# Fitting a minibinder to a Massilia OmpR/PhoB-type domain

A loop tryptophan, followed closely by a run of valines, marks this site on the target, an OmpR/PhoB-type domain-containing protein from Massilia. All structures and outcomes here were computed rather than measured, so real binding may differ.

Target sequence: MDAGAPVPYSISFLDYELLPGQRRLLRAGRELAIGTRAFDLLTMLAARPGEVLSNRVLMQGVWPHSVVVETNLRVQVAGLRKLLGAGARGAASPIVNVAGRGYCFTADTVLTPGAGWGRAGWPARRAA

Starting binder, 81 residues: SEEAKKIEELYEKRLKKGLQEHKEIYKEEKKQLEEGIKKNPKLSEEQIEQNRKTFEDNMKFELEVGKKYLKDLRDDLLAAQ

Each variant was built on the current lead, initially this starting design. Swaps always refer to the binder, and target residues are labelled as such.

## Around target Thr71 and the Leu32–Gly35 loop

Grafting Leu33Gln/Gly36Ile/Phe55Ser onto the starting design loosened its predicted grip. In the binder's first helix, Leu33 had rested against target Thr71 and Gly36 had grazed target Val69, while Phe55 in the second helix covered target Val75. The variant could not be placed reliably. Replacing two hydrophobic side chains with polar ones was a plausible cause, though no swap was isolated.

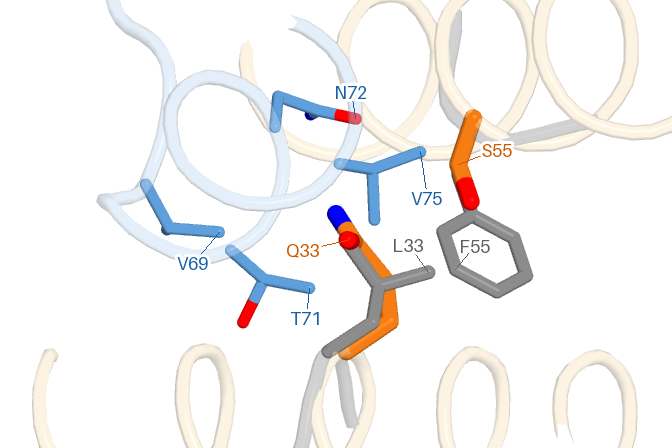
Phe55Ser/Leu33Gln overlaid on the earlier pose, with old side chains gray, new ones orange, and target Val69, Thr71, Asn72 and Val75 blue. These views use one predicted model apiece and draw its polar contacts as dashes; only those that persist from model to model count as bonds in the text.

Following Ile37Thr/Leu43Phe/Phe61Met, the binder was predicted to bind more weakly. Its Ile37 had brushed target Val69, its loop residue Leu43 had met target Val67, and its second-helix Phe61 had leaned on target Ile34. Without a dependable pose, the cause stayed unclear.

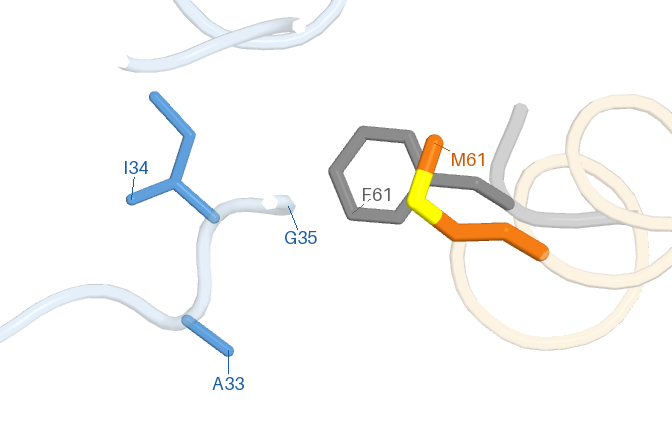
Phe61Met overlaid on the earlier pose beside target Ala33, Ile34 and Gly35.

Relative to the current lead, Gly36Asp/Tyr69Asn greatly strengthened the modelled association. Where glycine had offered no side chain, Asp36 lay against target Val69 and hydrogen-bonded to target Thr71, including its backbone. In the second helix, position 69 left target Ala86 for target Leu32 and Ala33, hydrogen-bonding to the latter's backbone. Short polar side chains suit exposed backbone groups, which may explain the joint gain. This became the current lead.

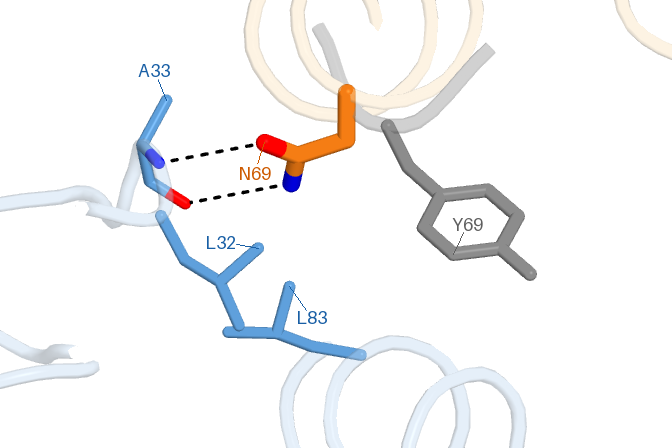
Tyr69Asn near target Leu32, Ala33 and Leu83, with the old binder overlaid on the new pose.

## The target's valine loop

The Gln50Glu/Asn51Ala variant seemed, in the prediction, to bind far less strongly than the current lead. Second-helix Asn51 had hydrogen-bonded to the backbone of target Val67 and Val69, nestled against target Val68 and Val69, and bonded to target Asn72. Alanine kept only a backbone hydrogen bond to target Asn72. That loss probably outweighed Glu50's closer contact with target Ser66.

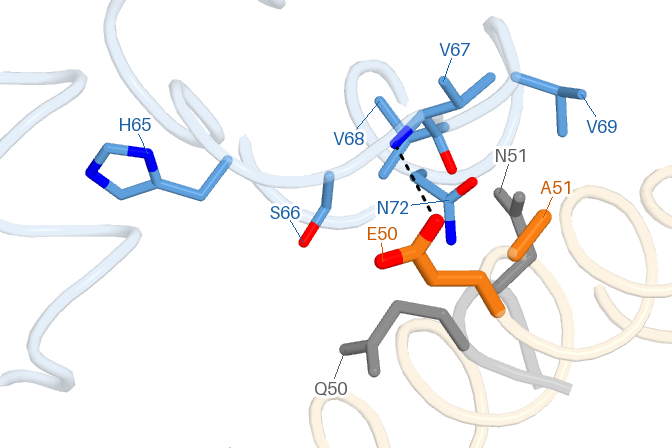
Asn51Ala/Gln50Glu beside target His65 through Val69 and Asn72.

Given Asn51Asp/Asp76Trp, the variant was expected to fall far short of the current lead. Besides altering the contact with the valine loop, it removed the second-helix carboxylate that had formed a salt bridge with target Arg30. No trustworthy pose emerged to separate the effects.

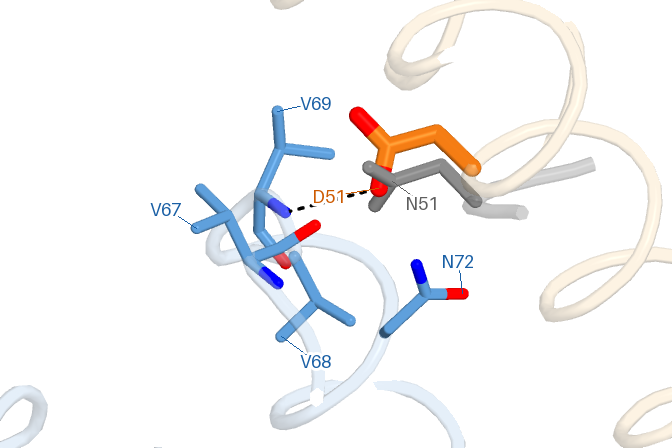
Asn51Asp with target Val67, Val68, Val69 and Asn72.

Putting Leu33Lys/Asn51Ile into the current lead sharply loosened its computed grip and left its placement uncertain. Lysine brought charge where leucine had touched target Thr71, and isoleucine lacked the amide that had bonded to the valine loop. Either could have contributed.

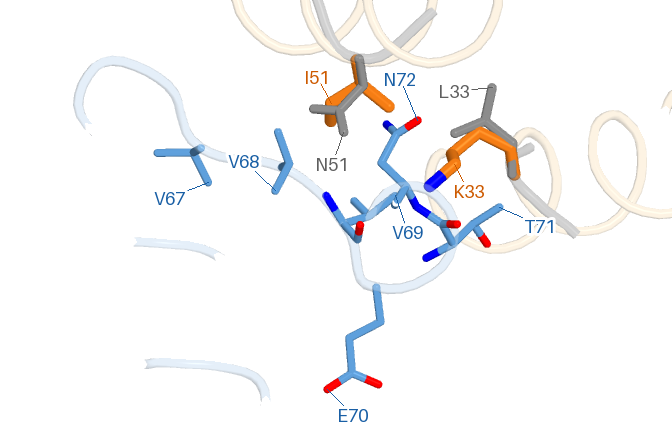
Asn51Ile/Leu33Lys overlaid on the earlier pose along target Val67 through Asn72.

With Asn51Asp alone, predicted binding was far weaker, again with no reliable pose. This swap was therefore damaging even without Asp76Trp. Aspartate has nearly asparagine's shape but trades a hydrogen-bond donor for a negative charge, probably a poor match for the target loop's backbone carbonyls.

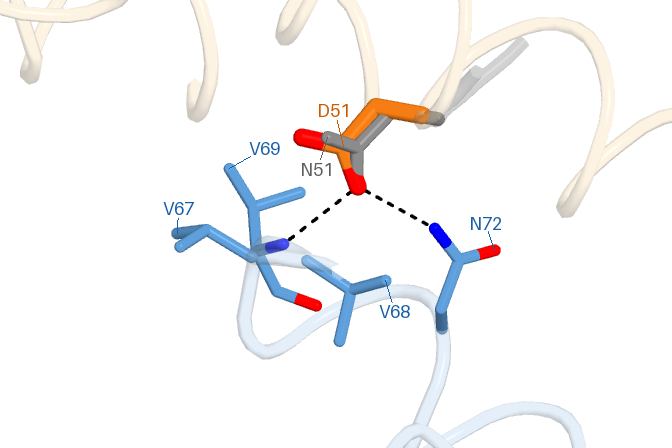
The single Asn51Asp swap beside target Val67, Val68, Val69 and Asn72.

## The target's Thr71–Val75 helix face and nearby loops

Compared with the current lead, Glu29Leu strengthened the predicted association. This first-helix position gave up a salt bridge with target Arg74, kept its contact with target Val75 and added target Thr71. Binder Gln32 and Asp36 picked up the arginine through a hydrogen bond and a salt bridge, respectively. Leucine apparently improved the nonpolar fit without leaving that charge unpaired, and it was carried forward.

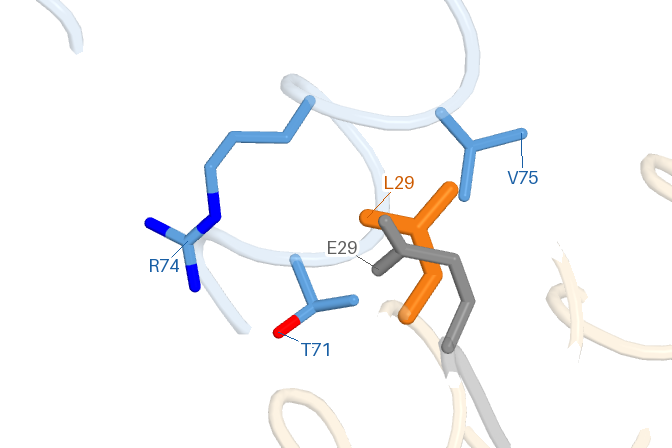
Glu29Leu with target Thr71, Arg74 and Val75.

The Leu33Thr variant appeared to bind far less strongly in the model. Threonine retained leucine's contact and backbone hydrogen bond with target Thr71, but binder Phe55 lost touch with that residue. A shorter, beta-branched side chain may have supported this cluster poorly, although the contacts hardly explained so large a drop.

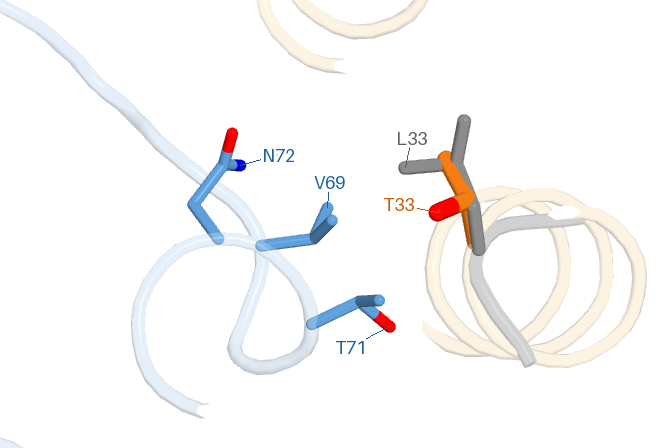
Leu33Thr with target Val69, Thr71 and Asn72.

With Val65Pro, the binder was expected to fall short of the current lead. Proline met target Ala33 and Ile34 just as valine had, so the contacts offered no explanation. Lacking a backbone NH, it may have strained the second helix.

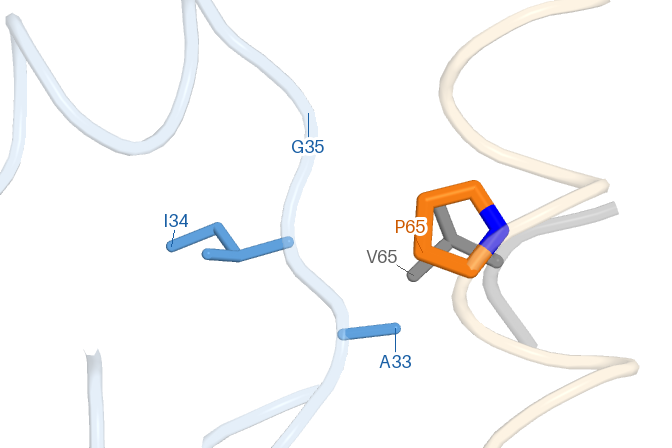
Val65Pro against target Ala33, Ile34 and Gly35.

Adding Asp36Glu/Thr54Asn/Asp76Glu loosened the current lead's modelled grip. Glu36 kept aspartate's partners but also reached target Glu70, gaining a bond to its backbone while bringing like charges together. Binder Gln32 lost its backbone bond to target Thr71. Position 54 stayed peripheral and Glu76 preserved the salt bridge with target Arg30, so the extra length at 36 was the likeliest culprit.

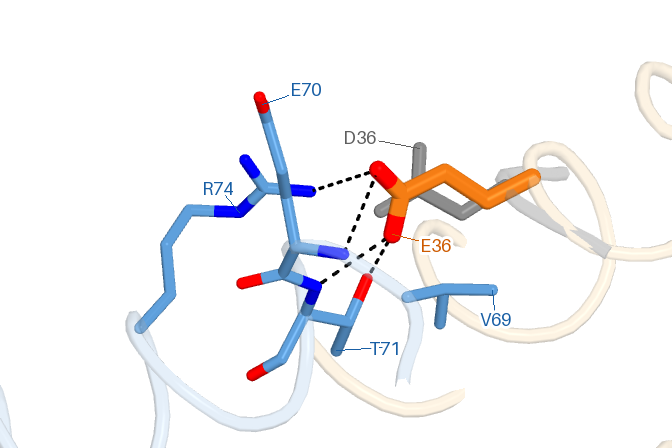
Asp36Glu among target Val69, Glu70, Thr71 and Arg74.

Following Asp36Ala/Glu62Ala, computed binding was far weaker. Ala36 still touched target Val69 but lost the hydrogen bonds to target Thr71 and the salt bridge with target Arg74. Second-helix Glu62 had made only glancing contacts, which alanine dropped. That pointed toward position 36 without proving it.

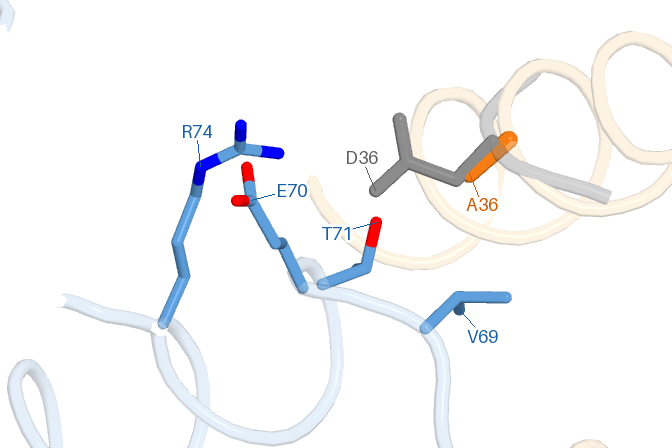
Asp36Ala among target Val69, Glu70, Thr71 and Arg74.

Relative to the current lead, Gln32Lys/Phe55Tyr weakened the predicted association. Lys32 lost glutamine's hydrogen bond to target Arg74 and put a positive charge nearby. Tyr55 stayed on target Val75 and gained a backbone bond to target Asn72, but left target Thr71. Charge repulsion or the added hydroxyl could have been responsible.

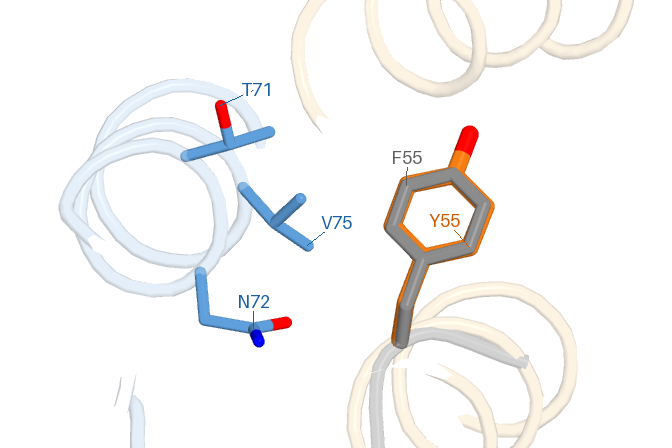
Phe55Tyr with target Thr71, Asn72 and Val75.

## Along the binder's second helix

The Ile25Leu/Asn58Gly/Lys68Ile variant seemed to bind more strongly in the prediction. First-helix Leu25 only skimmed target Ala78 and Lys82, and Ile68 touched target Ala33 as lysine had. Gly58 shed faint contacts with target Arg37 and Trp63, the site's tryptophan, while binder Thr54 settled against target Trp63 and Asn72. Removing a side chain may have let the helix sit closer, though no swap was tested alone. All three were carried forward.

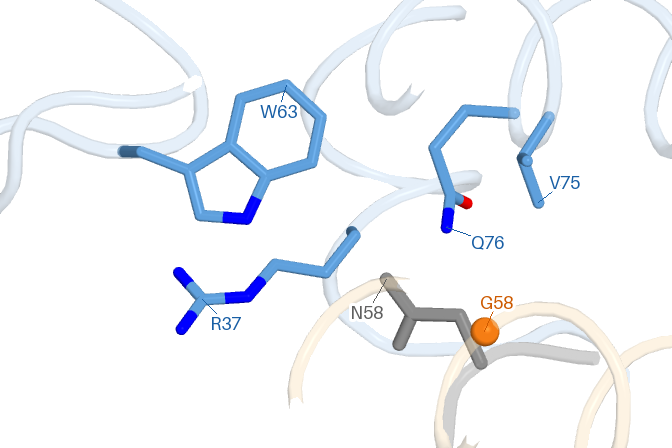
Asn58Gly near target Arg37, Trp63, Val75 and Gln76.

Given Asn51Ile/Phe61Arg/Val65Trp, the variant was expected to roughly equal the current lead, which stayed in place. Ile51 lost the amide's hydrogen bonds but lay along target Val67, Val68 and Val69. Arg61 gave up phenylalanine's contact with target Gly35, while Trp65 spanned target Ala33 through Gly35. Hydrophobic contact may have compensated, so Asn51 was not indispensable in this setting.

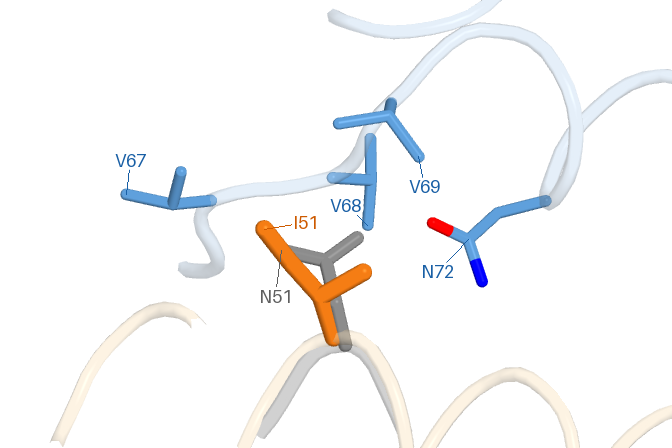
Asn51Ile against target Val67, Val68, Val69 and Asn72.

Grafting Leu25Tyr/Met59Phe/Ile68Glu onto the current lead loosened its predicted grip. Tyr25 remained marginal, and Phe59 touched target Val75 as methionine had. Glu68 let go of target Ala33, binder Val65 lost target Ala33 and Ile34, and binder Leu29 lost target Val75. Charge beside a nonpolar patch, or crowding by the larger rings, may have shifted the helices.

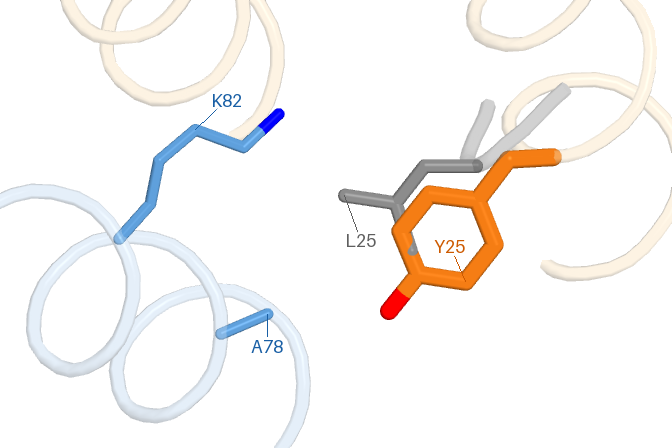
Leu25Tyr near target Ala78 and Lys82.

## The whole interface

The best design carried Ile25Leu/Glu29Leu/Gly36Asp/Asn58Gly/Lys68Ile/Tyr69Asn and was predicted to bind far better than the start.

Final sequence: SEEAKKIEELYEKRLKKGLQEHKELYKELKKQLEEDIKKNPKLSEEQIEQNRKTFEDGMKFELEVGKINLKDLRDDLLAAQ

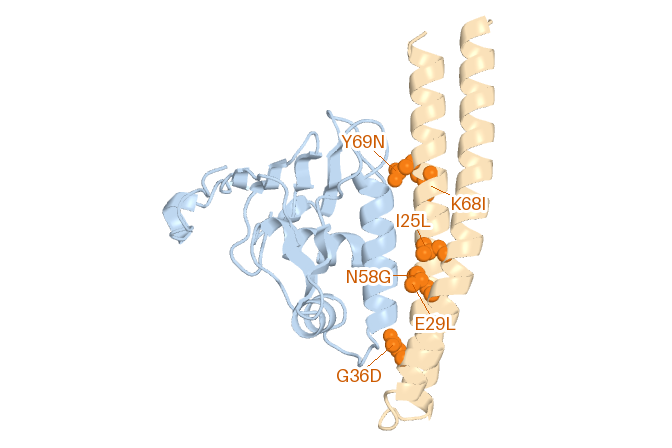
The final complex, with the target pale blue, the binder pale orange and side chains that differ from the start as orange spheres.

The predictions favored nonpolar cover over target Thr71 and Val75, supplied by binder Leu29, Leu33, Phe55 and Met59. They also favored short polar anchors beside it: binder Asp36 for target Thr71 and Arg74, and binder Asn51 for the valine loop's backbone and target Asn72. Isoleucine at 51 held even only alongside Phe61Arg/Val65Trp in a later lead.

Farther along, the favored binder had glycine at 58, Thr54 against target Trp63, and hydrophobic Val65 and Ile68 with hydrogen-bonding Asn69 around target Ala33. Its acidic Glu62 and Asp76 paired with target Lys82 and Arg30. Most of these were varied only in combination, so their individual worth was less certain.

The clearest things to avoid, by these predictions, were aspartate at binder position 51, threonine at 33 and proline at 65. Combined swaps also argued against alanine at 36 or 51, a longer acid at 36, lysine at 32, serine or tyrosine at 55, and glutamate at 68.